Target, an SCP-2 sterol transfer family protein from Leptospira: MEADNMINSTILECLTLFQEKVNENPRMKTLLKNWNPIILVESNDLNDKYFLTIKDTRIVDIQNNYSEDINHLIHLRANSENIVSVFSGKLNPANAFLNGTLEVFAQEKDQIKLDAISLVLWGI

Starting binder, a nanobody: QVQLQESGGGLVQAGGSLRLSCAASGRTSSINAMGWFRQAPGKEREFVAAILWIVDYTKYVDSVKGRFTISRDNSKNTVYLEMNSLKPEDTAVYYCGALRLLPSLILLLEGYDYWGQGTQVTVSS

Backbone model:
């Protein structure tokens, strides 16, 4: 693999592992019940965008494009390093939000649920 | 806007048990987690246990695992800390906290928006 391919896929690899952790955790059946957002993860240094589709208490899809209207959008933005750190459980998302290294464009009810996912997965 | 009232503290011999209660009143629908912290003489306030509303999740500091149990009643306005096999080092003022917005800060003082006044627990040798 060339280094450029590894760099460009680092966020996608991290999000794919995150998807696996969410989808294998039985506590997500309660936490994600009746909650069907599209989560946009945007790197502000690479200008990459990834759309996570949540449906049926799982992350069912990760795409780098999304052309349909989105009724329930949650938007997360950070540099690529902080995205990887948050989605791998190495950086507490609440701390990152409070200090501005992670931008969260969401209603409070959605932010609470996002933050609870991190807690359930990693206990941080 | 939310008031917390602890009860159940007291003096107990080592090996004994106590049950702490924390009753929340006011705008309790905004609470998403509650936790217990303690402060021993000359020490900083430390995390003991917490319980999250939105999912059945509990967390304990290692020194109390297997001895302490956090629970909540069906109304979700009262949490309990069952403390068994108490040791002199458990002596502290126990504080109840309530968290509104950021569950991932459940282990940290800074994550809690409301606090009770504390209840003294004293474990004698």
């Amino acid at each position: 693999m060339e280094a450029d391919n590894m760099i460009n896929s680092t966020i996608l690899e991290c999000l794919t592992l995150f998807q696996e952790k969410v989808n294998e955790n039985p506590r997500m059946k309660t936490l994600l019940k009746n909650w069907n957002p599209i989560i946009l993860v945007e790197s502000n240094d690479l200008n990459d965008k990834y759309f996570l589709t949540i449906k049926d208490t799982r992350i069912v899809d990760i795409q780098n494009n999304y052309s349909e209207d989105i009724n329930h959008l949650i938007h997360l933005r950070a540099n690529s390093e902080n995205i990887v750190s948050v989605f791998s459980g190495k950086l507490n998302p609440a701390n990152a939000f409070l200090n501005g290294t992670l931008e969260v464009f969401a209603q409070e009810k959605d932010q609470i649920k996002l933050d609870a996912i991190s807690l359930v997965l990693w206990g941080i | 806007q939310v008031q917390l009232q602890e009860s159940g503290g007291g003096l107990v011999q080592a090996g004994g048990s106590l049950r702490l209660s924390c009753a929340a009143s006011g705008r309790t629908s905004s609470i998403n987690a509650m936790g217990w912290f303690r402060q021993a003489p000359g020490k900083e306030r430390e995390f003991v246990a917490a319980i999250l509303w939105i999912v059945d999740y509990t967390k304990y500091v290692d020194s109390v695992k297997g001895r302490f149990t956090i629970s909540r009643d069906n109304s979700k306005n009262t949490v309990y800390l069952e403390m068994n096999s108490l040791k002199p080092e458990d002596t502290a003022v126990y504080y109840c906290g309530a968290l509104r917005l950021l569950p991932s800060l459940i282990l940290l003082l800074e994550g809690y928006d409301y606090w009770g006044q504390g209840t003294q627990v004293t474990v004698s040798s």

The site is mostly helical. It combines hydrophobic target residues, including L31, A94, L98, I112 and L119, with the charged R27, E108 and D115. The binder meets it mainly through CDR2 and CDR3. Numbering runs sequentially along each chain, without an antibody scheme, and every replacement is in the binder. All structures and binding effects here are computed, not measured.

## Trial 1

Problem: The starting design is the current lead. What does P103Y+L105N do to it?

Solution: Computed binding goes down sharply. In the lead's CDR3, P103 rests against the target's I112 and D115, and L105 against its A94. The variant has no reliable pose, so its contacts are unknown. Added bulk at 103 or lost hydrophobic contact at 105 could be responsible.

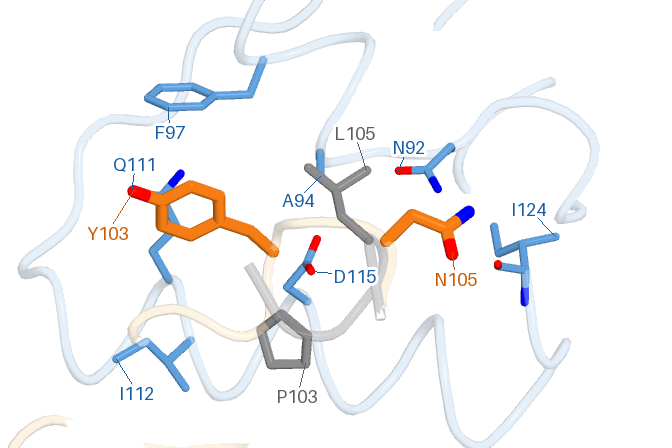
P103Y+L105N laid onto the earlier pose near target A94, I112 and D115, with old side chains gray, new ones orange and target residues blue. The close-ups each come from a single predicted structure, whose polar contacts are dashed; only those that persist from model to model count as bonds in the text.

## Trial 2

Problem: How do two aromatic rings, L101Y+P103F, fare in CDR3?

Solution: The pair is expected to hurt badly. L101 normally lies against target E108 and I112, sharing the latter with P103. Enlarging both may crowd that surface, though the variant cannot be placed dependably enough to tell.

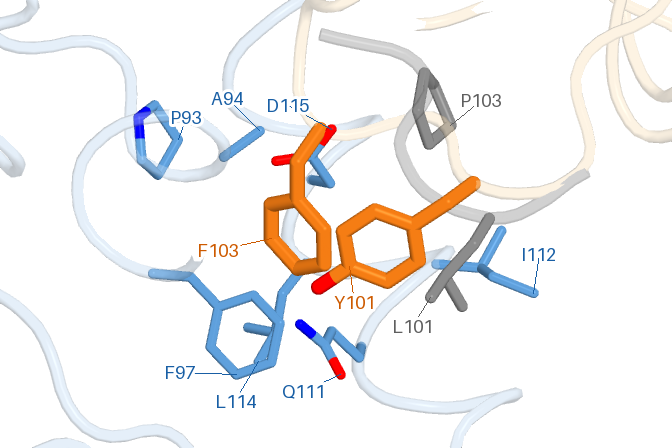
L101Y+P103F laid onto the earlier pose near target Q111, I112 and D115.

## Trial 3

Problem: What happens with P103R+L105N?

Solution: This is computed to be strongly unfavorable. Arginine could in principle pair with target D115, which P103 touches, but no credible pose emerges. Because L105N also appears in trial 1, the harm cannot be pinned on position 103.

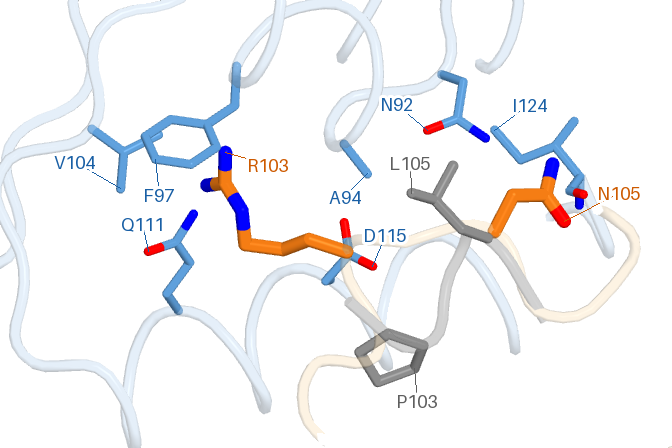
P103R+L105N laid onto the earlier pose near target A94, Q111 and D115.

## Trial 4

Problem: How does the lead respond to N32K+L101Q?

Solution: Computed binding falls steeply. N32 in CDR1 and L101 in CDR3 both touch target I112. A charged lysine and a polar glutamine may be poor company for that hydrophobic side chain, but the variant's placement is too uncertain to show it.

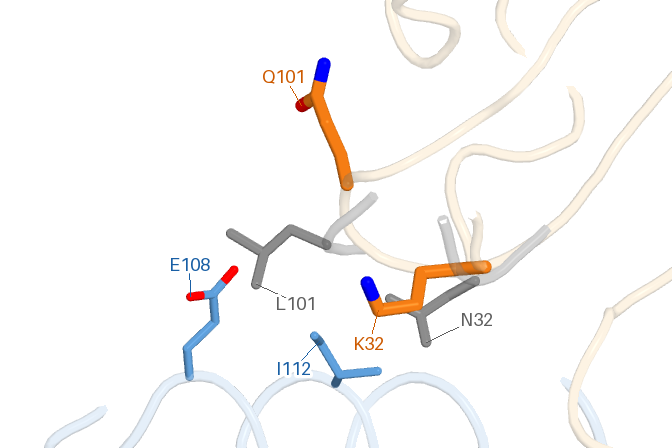
N32K+L101Q near target E108 and I112.

## Trial 5

Problem: What is the effect of P103V+L108Q?

Solution: It is expected to help greatly, and the variant becomes the current lead. Where P103 touched target I112 and D115, V103 nestles against D115 and A116 and makes a backbone hydrogen bond to D115. Valine stays compact while supplying the backbone NH that proline lacks, a plausible source of the gain. Binder S104 also settles against D115.

Q108 only grazes target N92 and N95, while L108 had no lasting contact. The contacts point toward valine, but neither replacement is tested alone.

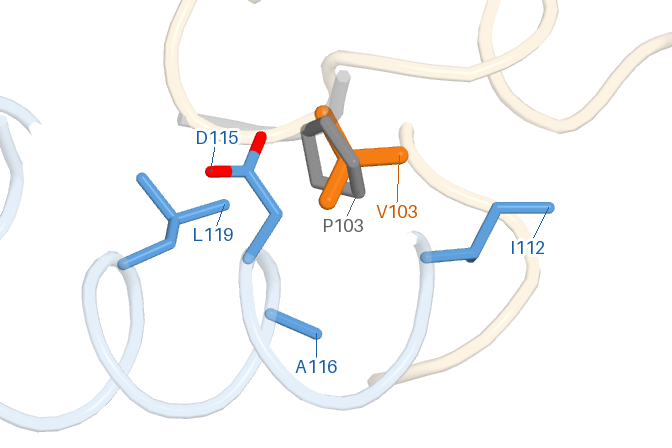
P103V near target I112, D115, A116 and L119.

## Trial 6

Problem: With V103 and Q108 carried forward, what does L101N+Q108S do?

Solution: Computed binding goes down. The lead's L101 touches target E108, Q111 and I112. N101 gains a hydrogen bond to E108 and keeps I112 but loses Q111, while S108 gives up glutamine's faint contacts. The new bond may not repay the loss of leucine's hydrophobic surface, although serine could share the blame.

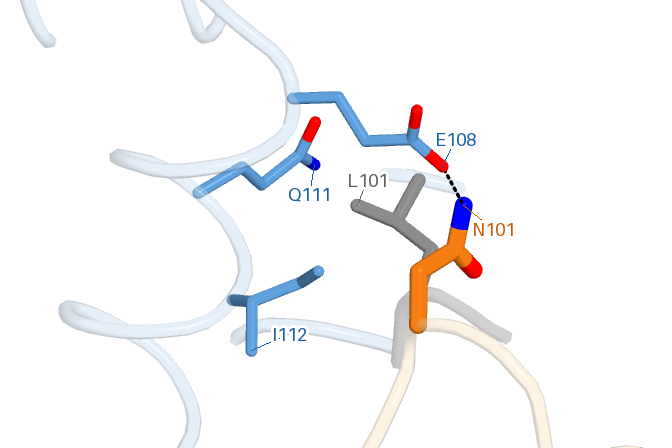
L101N near target E108, Q111 and I112.

## Trial 7

Problem: How does Y57N+L101Y compare with the current lead?

Solution: It is predicted to be harmless, with no clear gain, so the lead stays. Y101 reaches target E108, Q111 and I112, just as leucine does. In CDR2, N57 loses tyrosine's contact with target L119, but binder K59 moves against that residue, perhaps compensating. Binder N32 leaves target I112.

Tyrosine can evidently fit at 101 here, which casts suspicion on P103F in trial 2.

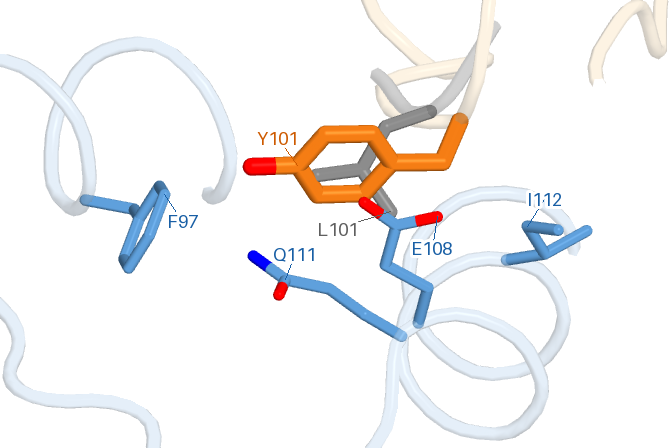
L101Y near target E108, Q111 and I112.

## Trial 8

Problem: What follows from L102M+S104R?

Solution: The pair is predicted to be very harmful. M102 keeps leucine's contacts with target A94, F97 and L98. The larger change is at 104, where serine hydrogen-bonds to target N92 and D115 through both side chain and backbone. R104 retains a backbone bond to D115 and reaches out to bond with target S118 and the backbone of G123, but loses the other bonds.

Binder I106 also shifts from target L119 to I124, which binder Y57 now touches too. Arginine's longer reach seems a poor trade for serine's close fit.

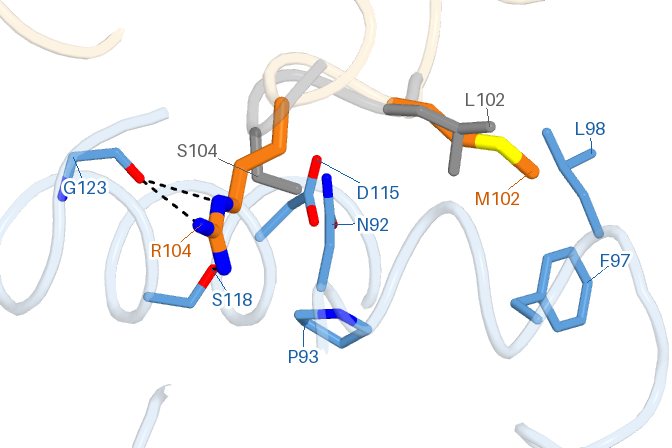
L102M+S104R near target N92, F97, L98, D115, S118 and G123.

## Trial 9

Problem: What about introducing opposite charges with L101E+S104R?

Solution: Computed binding drops a long way, and no trustworthy pose remains. Glutamate would put a negative charge where leucine touches the acidic target E108, while arginine removes the hydroxyl that bonds to target N92 and D115. Either could be costly.

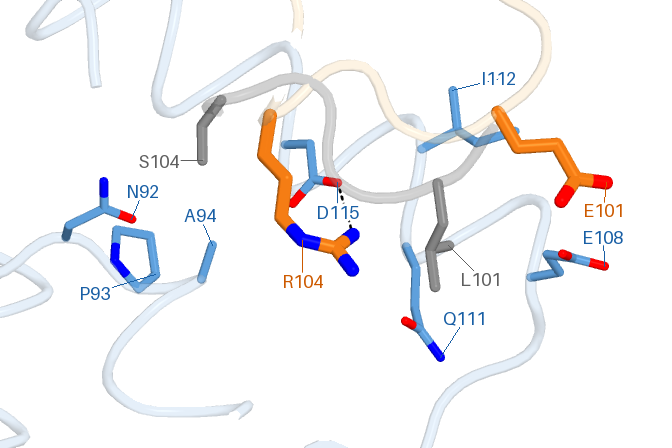
L101E+S104R near target N92, E108, I112 and D115.

## Trial 10

Problem: Where does V103F+E110D leave the design?

Solution: The change is computed to be highly unfavorable. F103 keeps valine's backbone bond to target D115 and its contacts with D115 and A116, and adds I112. However, binder S104 loses its backbone bond to target N92 and its snug fit against D115, and binder I106 leaves target L119. The ring may be displacing its neighbors. D110 merely loses glutamate's glancing contact with target N95.

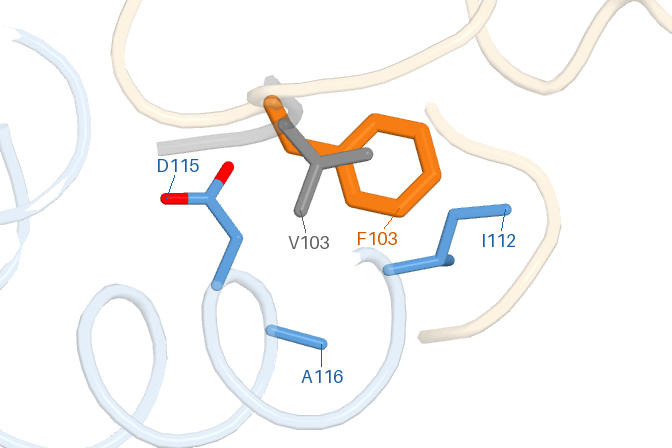
V103F near target I112, D115 and A116.

## Trial 11

Problem: What does Y57F+V103F do?

Solution: It is expected to hurt severely. F57 preserves tyrosine's contact with target L119, and F103 sits as in trial 10. Again S104 loosens against target D115, and binder N32 and L101 lose target I112 and Q111, respectively. Two large losses sharing V103F suggest that a ring is too bulky here, even though it touches more of the target.

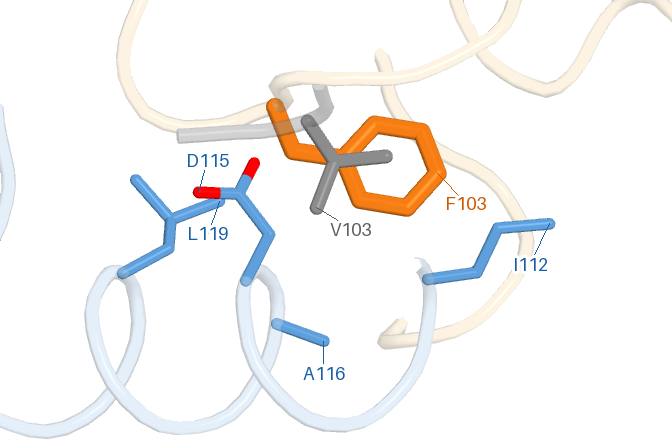
V103F near target I112, D115, A116 and L119.

## Trial 12

Problem: How does S104R+Q108H perform?

Solution: Computed binding goes far down. R104 forms a salt bridge with target D115 and a hydrogen bond to S118, but serine's bonds to N92 disappear and binder V103 comes away from target A116. H108 lacks even glutamine's light contacts. An attractive charge pair apparently cannot make up for disturbing the loop's fit.

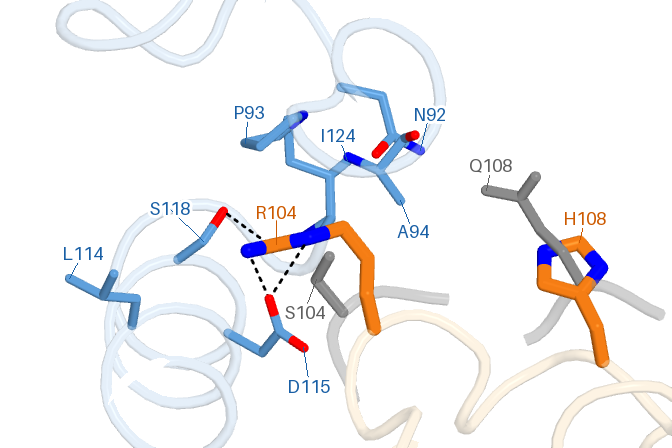
S104R+Q108H near target N92, P93, D115 and S118.

## Trial 13

Problem: What is the result of I54E+L105G?

Solution: This is predicted to be seriously harmful. In the lead, I54 of CDR2 lies against target L31 and A116, and L105 against target A94. Glutamate brings charge to a nonpolar patch, while glycine removes a side chain and adds flexibility. With no dependable pose, their effects cannot be separated.

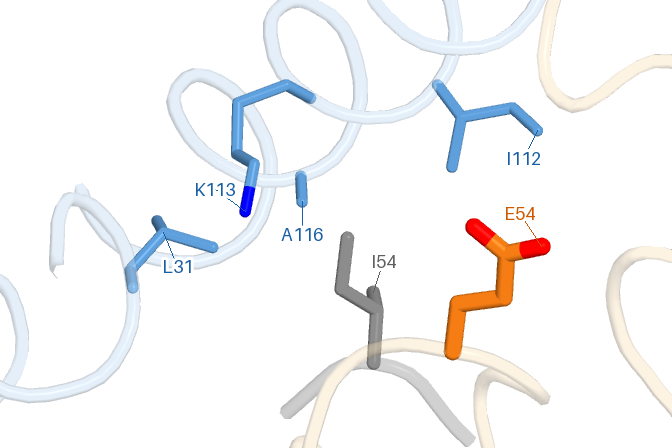
I54E near target L31, I112, K113 and A116.

## Trial 14

Problem: How does the lead take two arginines, S104R+Q108R?

Solution: Computed binding declines heavily. R104 touches target A94 and D115 without any of serine's hydrogen bonds, and R108 finds no stable partner. Binder L101, L102 and V103 lose target Q111, A94 and A116, respectively. S104R accompanies a large loss with each of four different partners, making it the likely common cause.

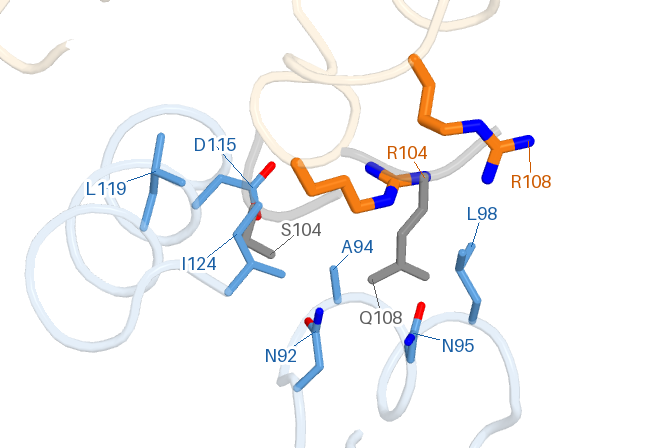
S104R+Q108R near target N92, A94, N95 and D115.

## Trial 15

Problem: What does L102F+L109P bring?

Solution: The pair is computed to be favorable, and the variant becomes the current lead. F102 meets the same target residues as leucine, A94, F97 and L98, and its broader ring may cover this hydrophobic patch better. Position 109 has no persistent target contact before or after, though proline could stiffen CDR3.

In CDR2, L52, V55 and Y57 gain contacts with target L119, R27 and V120, respectively, while binder L101 loses target Q111. The contacts do not settle which replacement matters more.

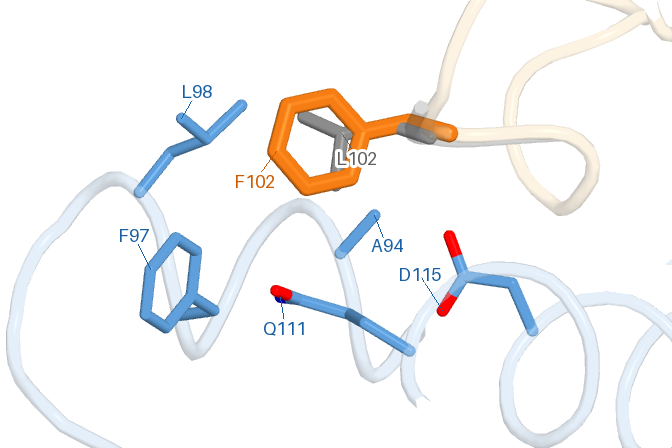
L102F near target A94, F97 and L98.

## Trial 16

Problem: With F102 and P109 carried forward, what does R100K+F102P do?

Solution: It is expected to hurt a great deal. The lead's R100 forms a salt bridge with target E108, and F102 covers target A94, F97 and L98. Lysine keeps the charge with less reach, while proline removes the aromatic ring and constrains the backbone. The variant's pose is too doubtful to identify the cause.

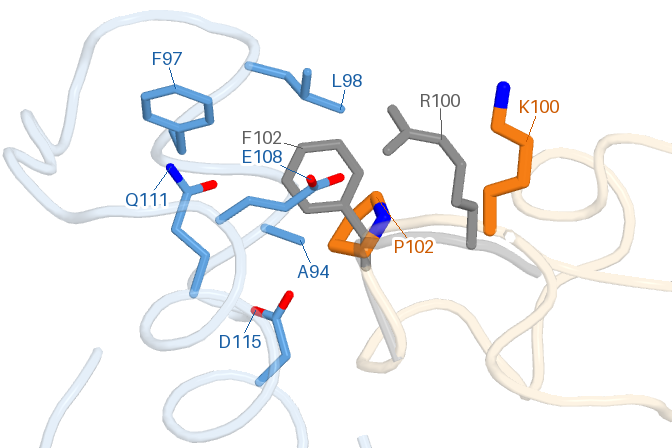
R100K+F102P near target A94, F97, L98 and E108.

## The final design

The best design is the lead from trial 15, carrying L102F+P103V+L108Q+L109P. Its predicted binding is far better than the starting design's, and its interface is modelled with confidence.

Final sequence: QVQLQESGGGLVQAGGSLRLSCAASGRTSSINAMGWFRQAPGKEREFVAAILWIVDYTKYVDSVKGRFTISRDNSKNTVYLEMNSLKPEDTAVYYCGALRLFVSLILQPEGYDYWGQGTQVTVSS

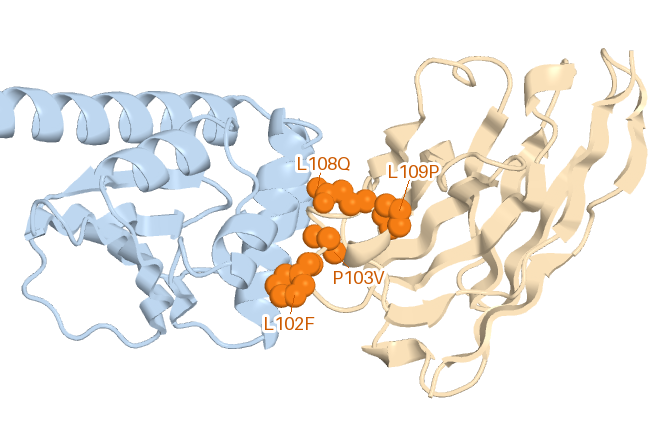
The whole final complex, with the target pale blue, the binder pale orange and side chains that differ from the start as orange spheres.

## What this target wants

The predictions favor a closely fitted CDR3. Binder 102 suits a large hydrophobic side chain, such as phenylalanine, against target A94, F97 and L98. Position 103 suits compact valine beside target D115 and A116, and 104 suits serine, hydrogen-bonded to target N92 and D115. Around them, the favored design keeps R100 paired with target E108, leucine at 101 against target I112, and leucine at 105 against target A94. Tyrosine also appears tolerable at 101.

CDR2 adds hydrophobic contact through L52, I54, V55 and Y57 around target L31, A116, L119 and V120, although Y57 seems replaceable. Q108 and P109 come with the predicted gains but have no clear interface role.

The predictions argue most consistently against aromatic rings at 103 and arginine at 104. Because replacements come in pairs, the case is less certain against asparagine, glutamine or glutamate at 101, charge at 54, proline at 102 and giving up leucine at 105. Throughout, an extra contact or salt bridge is not expected to pay if neighboring residues lose their fit.